Biochemist: The starting design is a 94-residue minibinder, and its target is a bacterial endonuclease.

Target sequence: MAPNAEVASAAWSVYIVLCQDGSLYTGISTDVARRFDEHRSGRGAKFFRSRIPLAVAYRETGHDRASASRREAAIKKLSKRRKLALIEAAGGRETL

Starting design: LSVPQRIKEIVNIAENHAESVIVVARLLVRSFPRAINRDPEARRAKNGLLAALSEQIRAETGSGAALARAERAVERAAENLIRALRRYVNRELQ

Predicted structure:
Amino acid sequence: MAPNAEVASAAWSVYIVLCQDGSLYTGISTDVARRFDEHRSGRGAKFFRSRIPLAVAYRETGHDRASASRREAAIKKLSKRRKLALIEAAGGRETL
Amino acid sequence: LSVPQRIKEIVNIAENHAESVIVVARLLVRSFPRAINRDPEARRAKNGLLAALSEQIRAETGSGAALARAERAVERAAENLIRALRRYVNRELQ
Repeated sequence: MAPNAEVASAAWSVYIVLCQDGSLYTGISTDVARRFDEHRSGRGAKFFRSRIPLAVAYRETGHDRASASRREAAIKKLSKRRKLALIEAAGGRETL
Repeated sequence: LSVPQRIKEIVNIAENHAESVIVVARLLVRSFPRAINRDPEARRAKNGLLAALSEQIRAETGSGAALARAERAVERAAENLIRALRRYVNRELQ
């Protein structure tokens, strides 16, 4: 029997990275920690060729690929102020 | 960048953008738990922030005055953590 089930439809996360210049990068990944390390090492998104990633500021788990992509697009349309508000609201639920 | 250097740059953001101090303080606690817990001053400041955040949650169902007091306490605790981490950075990167 071949275990060929599509891996968890909820394996995708949407995330935001805080950069040295204060800018916020939005992406999706099935492994945010690995992707962040790729960004830090220069093997990641072109955005980080001129911006140093400091920390993953936000993570939204439980997405499938399609919903993560839609959410990524929605977050990218937000102003920096509204992205910070999103991060602050989520932090109240994830602290401790 | 090293952990102290990353903390330094994030602390710079909070010091230059006072409106973001709570968000940045919470990010620092989540992102650098080992560095914070190893430094007694930073650990105490983190515990103060976590306690203030817990009280703010409880105050959300209380009076507007109680909520306002809790909100100011969170802001003060966040500022205290930023100061503690600035001192940590200065010691680590002198």

How does the binder sit?

Structural biologist: Nothing here is measured; the structures and all effects on binding are computed predictions. In the binder's first helix, E9, I10 and I13 cover a patch around the target's strand residues L18 and L54. In its second helix, L27 and R30 meet the target strand running from A55 to A57, while V23 rests against I87 and E88 on a target helix.

Biochemist: What happens in the trial of I22→H + V23→R?

Structural biologist: Both are in helix 2, where I22 grazes target E88 and V23 contacts I87 and E88. Predicted binding is about the same, so the starting design remains the current lead. H22 has no stable partner, while R23 forms a salt bridge with target E88 but loses I87. The new charge pair may offset lost nonpolar packing.

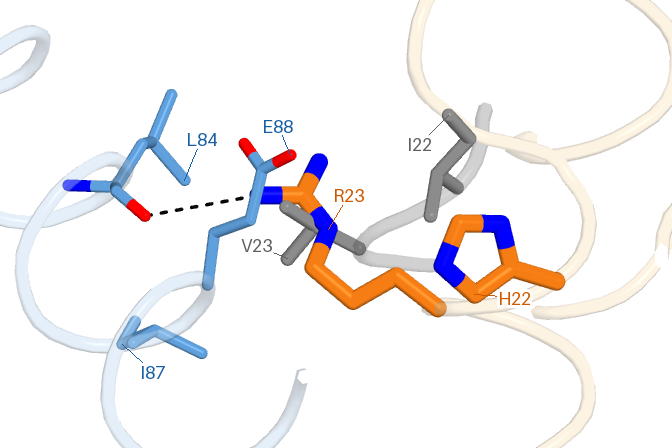
I22→H + V23→R near target L84, I87 and E88, with old side chains gray, new ones orange and target residues blue. These views use one predicted model apiece and draw its polar contacts as dashes; the discussion ignores those that don't recur across predictions.

Biochemist: What about L1→M?

Structural biologist: L1, in the binder's opening loop, leans on target I52 and makes a backbone hydrogen bond to target R40. The predicted effect is neutral, and the swap is dropped. M1 only brushes I52, and the R40 bond disappears, as does binder E9's bond to target Q20. These contacts seem dispensable.

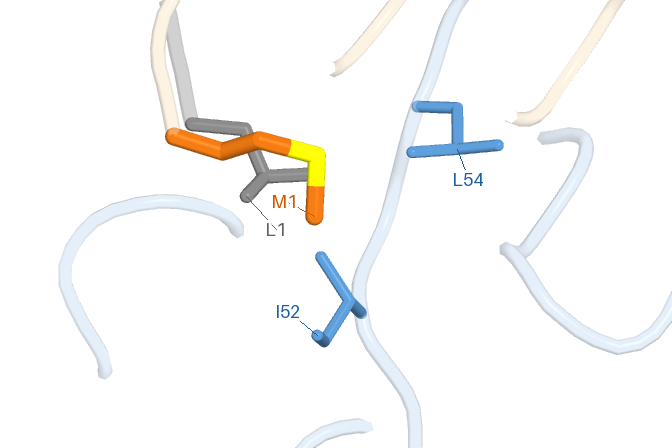
L1→M beside target I52 and L54.

Biochemist: And E9→V?

Structural biologist: E9 lies against target Q20 and L54, hydrogen bonding to Q20. Predicted binding is weaker, so glutamate stays. The variant has no reliable placement to inspect, but valine's branched side chain may suit this helical, partly polar site poorly.

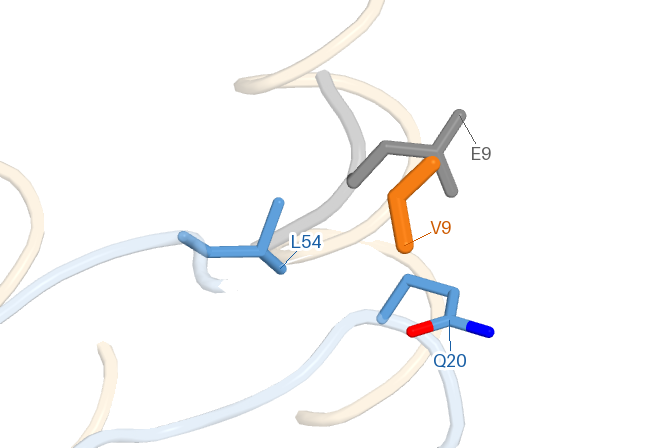
E9→V beside target Q20 and L54.

Biochemist: How does R26→S + R30→Y fare?

Structural biologist: In helix 2, R26 skims target E88, G91 and G92, and R30 hydrogen bonds to the backbone of target V56 and A57. The predicted effect is negative, and neither swap is kept. The binding pose becomes uncertain. Losing arginine's backbone bonds is a plausible cause, though the two swaps cannot be separated.

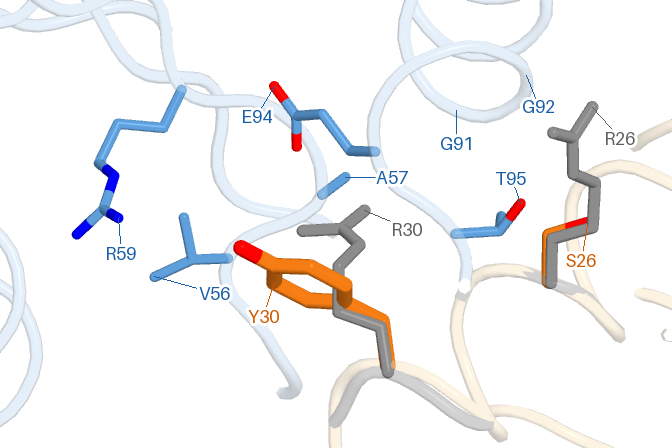
R26→S + R30→Y laid onto the earlier pose, near target V56, A57, G91 and G92.

Biochemist: What does R6→W + S31→I do?

Structural biologist: R6, in helix 1, bonds to the backbone of target L54 and sits near the like-charged target R40. S31, in helix 2, lightly touches target A55 and V56. Predicted binding is much weaker, so both are discarded. No convincing pose emerges; perhaps the added bulk costs more than relieving charge repulsion gains.

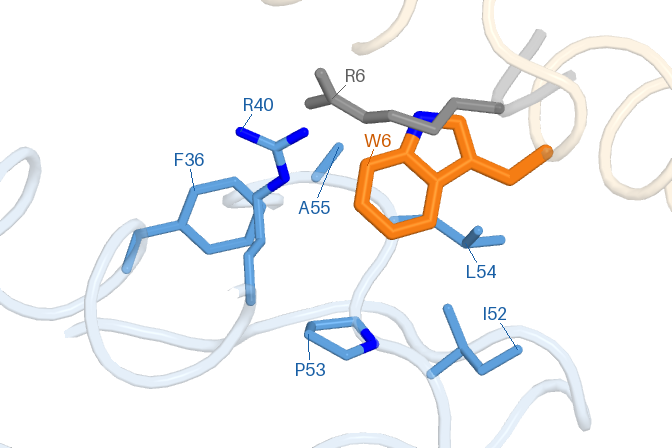
R6→W laid onto the earlier pose, near target F36, R40, I52 and L54.

Biochemist: And the trial of I22→V + S54→R?

Structural biologist: I22 has only its glancing contact with target E88, and the binder's S54, in helix 4, has no consistent partner. The modelled interface improves, making this the current lead. V22 still grazes E88 and R54 has no steady contact either, although binder L53 now meets target L96. Helix 4 may settle closer, but the swapped residues' own contacts do not explain the gain.

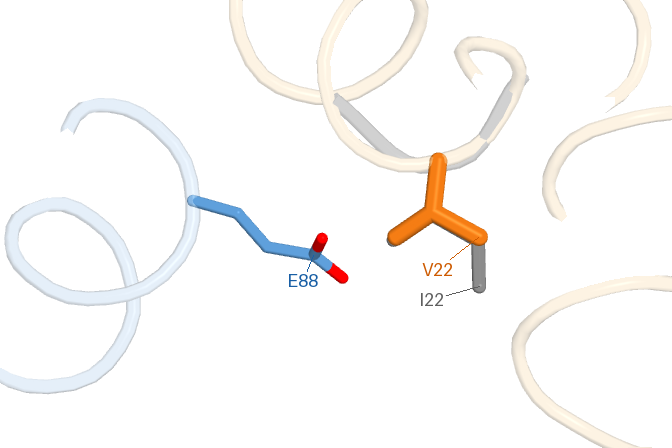
I22→V beside target E88.

Biochemist: What comes of I10→K + V23→K?

Structural biologist: I10 nestles against target L18 and L54, and V23 against target I87 and E88. Predicted binding is sharply reduced, and the current lead stands. The variant cannot be placed with confidence. Since position 23 accepts arginine in an earlier pair, the likelier culprit is K10, which would bury a charge between leucines.

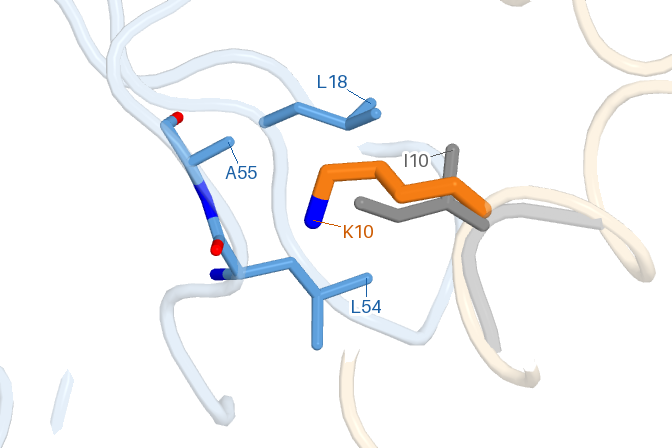
I10→K laid onto the earlier pose, near target L18, L54 and A55.

Biochemist: What about I13→V?

Structural biologist: I13, in helix 1, contacts target L18 and G22. Predicted binding is much stronger, and this becomes the current lead. V13 keeps L18 and picks up Q20, while binder H17 now lies against target D21 and G22 and hydrogen bonds to the D21 backbone. Removing one methyl group probably lets that binder loop approach. This apparently outweighs losing binder L1's contact with target I52 and binder R6's bond to target L54.

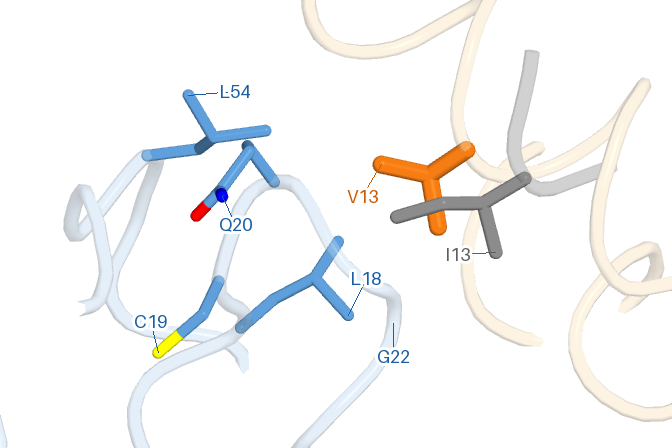
I13→V among target L18, Q20, G22 and L54.

Biochemist: How does H17→N + V23→I turn out?

Structural biologist: H17 holds the target loop at D21 and G22, and V23 now touches target L84, I87 and E88. The modelled interface deteriorates badly, so neither carries forward. I23 keeps the same partners, whereas N17 loses the backbone bond and only skims target D21, G22 and K80. That points to the missing histidine, though crowding by isoleucine remains possible.

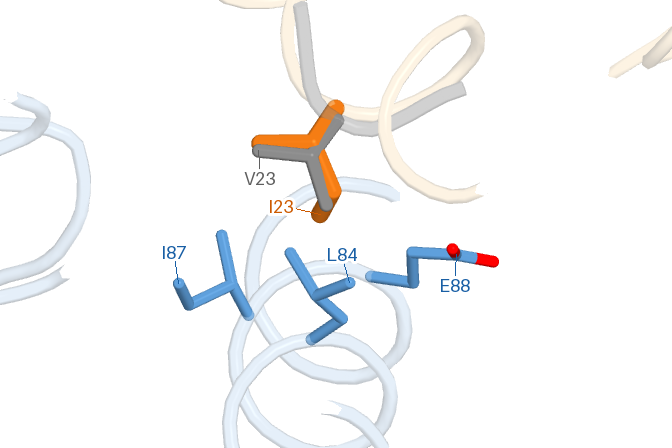
V23→I beside target L84, I87 and E88.

Biochemist: And V13→Y + R30→Y?

Structural biologist: V13 sits on target L18 and Q20, and R30 bonds to the backbone of target V56. The predicted effect is strongly negative, and both are set aside. There is no trustworthy pose. Tyrosine is probably too large where valine outperforms isoleucine, but R30→Y also appears in an earlier losing pair and may share the blame.

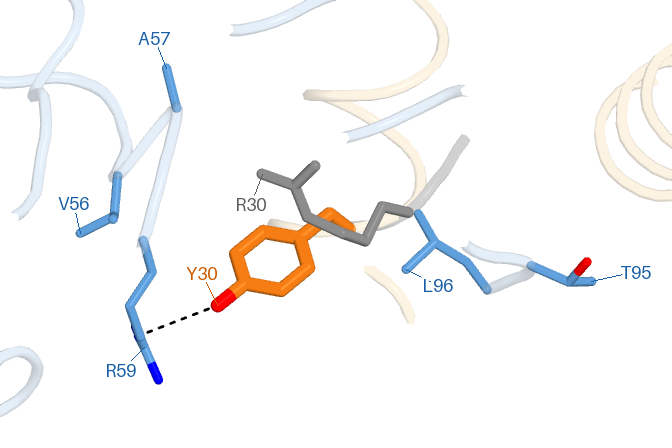
R30→Y near target V56, A57, R59 and T95.

Biochemist: What does E9→Q do?

Structural biologist: In the current lead, E9 touches only target L54. Predicted binding is improved, and the swap is kept. Q9 touches the same leucine, so the contacts offer no explanation. Glutamine may help by shedding a charge beside a nonpolar residue while retaining the length and helical preference that valine lacks.

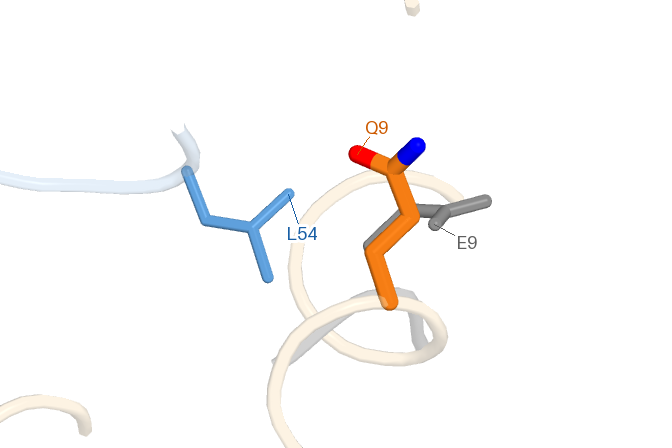
E9→Q beside target L54.

Biochemist: What happens with V13→I + E19→K?

Structural biologist: V13 contacts target L18 and Q20. E19, in helix 2, lies along target K80 and L84 and forms a salt bridge with K80. Predicted binding is far weaker, so the current lead holds. K19 finds no lasting partner and is probably repelled by K80. I13 keeps only L18, and binder H17 loses its hold on the target loop, consistent with isoleucine propping it away. Either swap could do substantial harm.

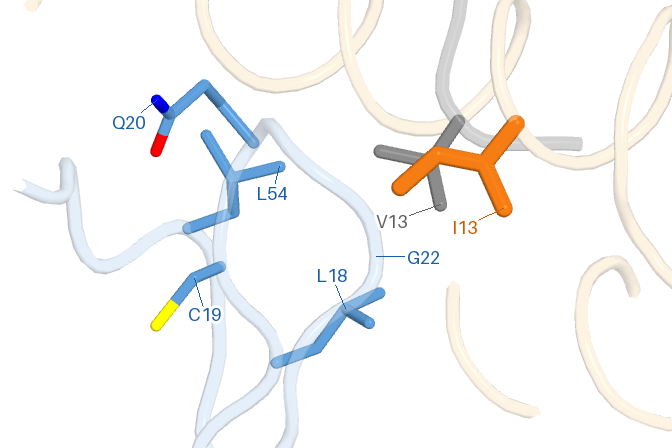
V13→I among target L18, Q20, G22 and L54.

Biochemist: How about I10→F + R26→N?

Structural biologist: I10 now contacts just target L54, while R26 touches target G91 and bonds to the backbone of E88 and G91. The predicted effect is positive, and the pair joins the current lead. F10 spans target L54 and A55, and N26 meets target T95. Binder V29, L50 and L53 gain contacts with target T95, L96 and G92, respectively, although binder R30 loses its bond to target V56. Broader packing may outweigh the lost hydrogen bonds, but neither swap can be credited alone.

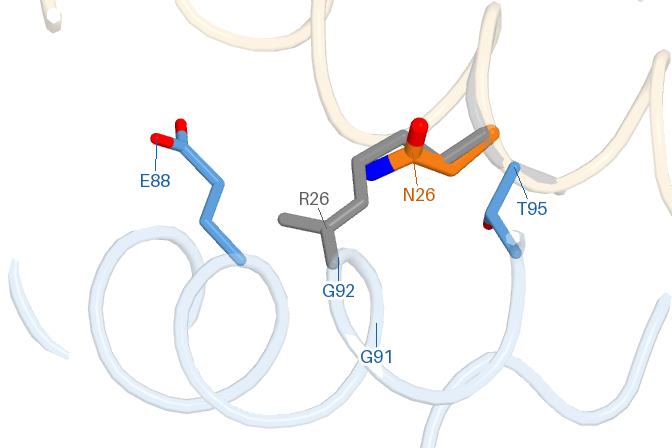
R26→N near target E88, G91, G92 and T95.

Biochemist: And V22→Y?

Structural biologist: V22 rests on target E88. Predicted binding is essentially unchanged, so valine stays. Y22 keeps that contact and bonds to the backbone of target G92, and binder N26 bonds to target T95. Such bonds may gain little because they replace bonds to water.

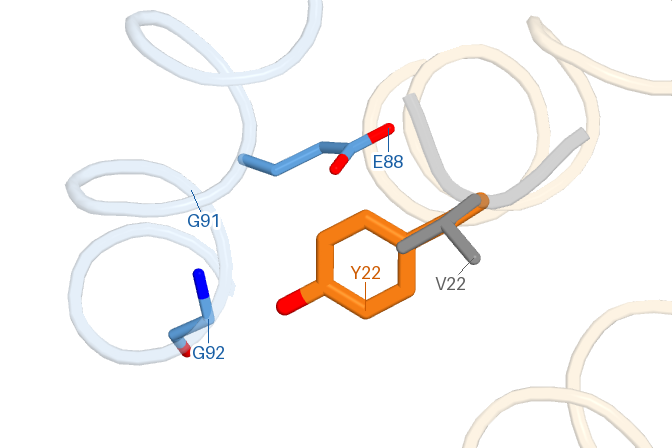
V22→Y beside target E88, G91 and G92.

Biochemist: What comes of L53→V?

Structural biologist: L53, in helix 4, lies against target G92, T95 and L96. The modelled interface is about as good as before, and leucine is retained. V53 keeps G92 and L96 but loses T95, which gains a hydrogen bond from binder N26. The small changes may cancel.

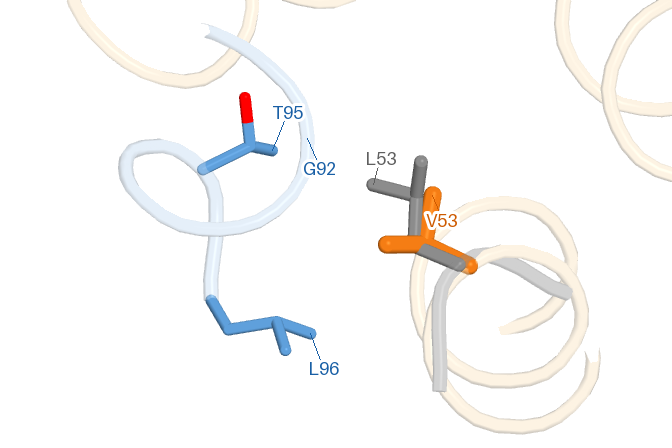
L53→V beside target G92, T95 and L96.

Biochemist: What about I57→W?

Structural biologist: I57, further along helix 4, contacts target R93. Predicted binding hardly moves, so the swap is not adopted. W57 only grazes R93, and the bond from binder N26 to target T95 appears again. This seems a tolerant edge position where a large ring finds little to cover.

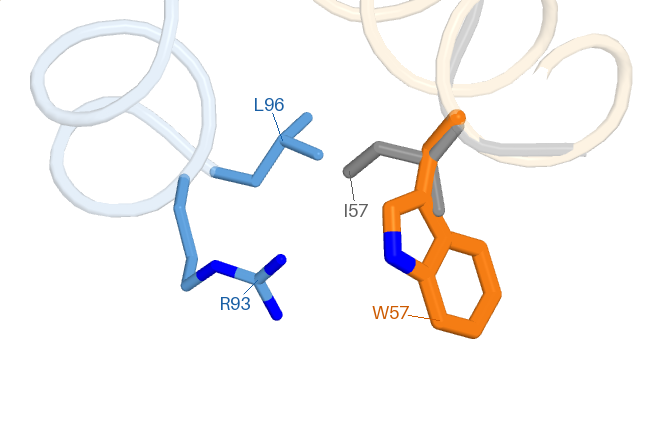
I57→W near target R93 and L96.

Biochemist: Which design ranks best overall?

Structural biologist: The current lead, carrying E9→Q + I10→F + I13→V + I22→V + R26→N + S54→R. Its predicted binding is much stronger than the starting design's, and its interface is modelled with confidence.

Its sequence is: LSVPQRIKQFVNVAENHAESVVVVANLLVRSFPRAINRDPEARRAKNGLLAALREQIRAETGSGAALARAERAVERAAENLIRALRRYVNRELQ

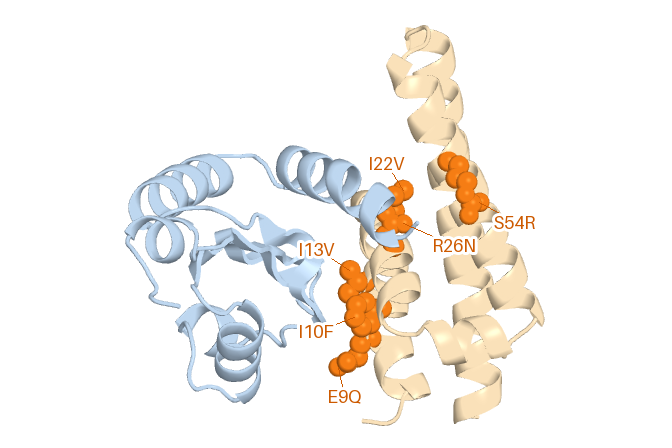
The whole final complex, with the target pale blue, the binder pale orange and side chains that differ from the start as orange spheres.

Biochemist: So what does this target want from a binder?

Structural biologist: The predictions favor nonpolar cover for target L18, L54, A55 and A57, supplied by binder F10, V13 and L27, with neutral glutamine at position 9. The clearest single preference is for a small valine at 13, which seems to let binder H17 reach the backbone of target D21.

Along the target's helical face, the favored design pairs binder E19 with target K80 and binder R30 with target E94, and sets binder V23 against target L84 and I87. Binder N26, V29, L50, L53, R54 and I57 cover the target's tail from G92 to L96. Positions 1, 22, 53 and 57 tolerate the alternatives tried.

The predictions disfavor valine at 9 and isoleucine at 13. Less certainly, because these swaps come in pairs, they argue against lysine at 10 or 19, tyrosine at 13 or 30, added bulk at 6 and 31, and giving up the histidine at 17.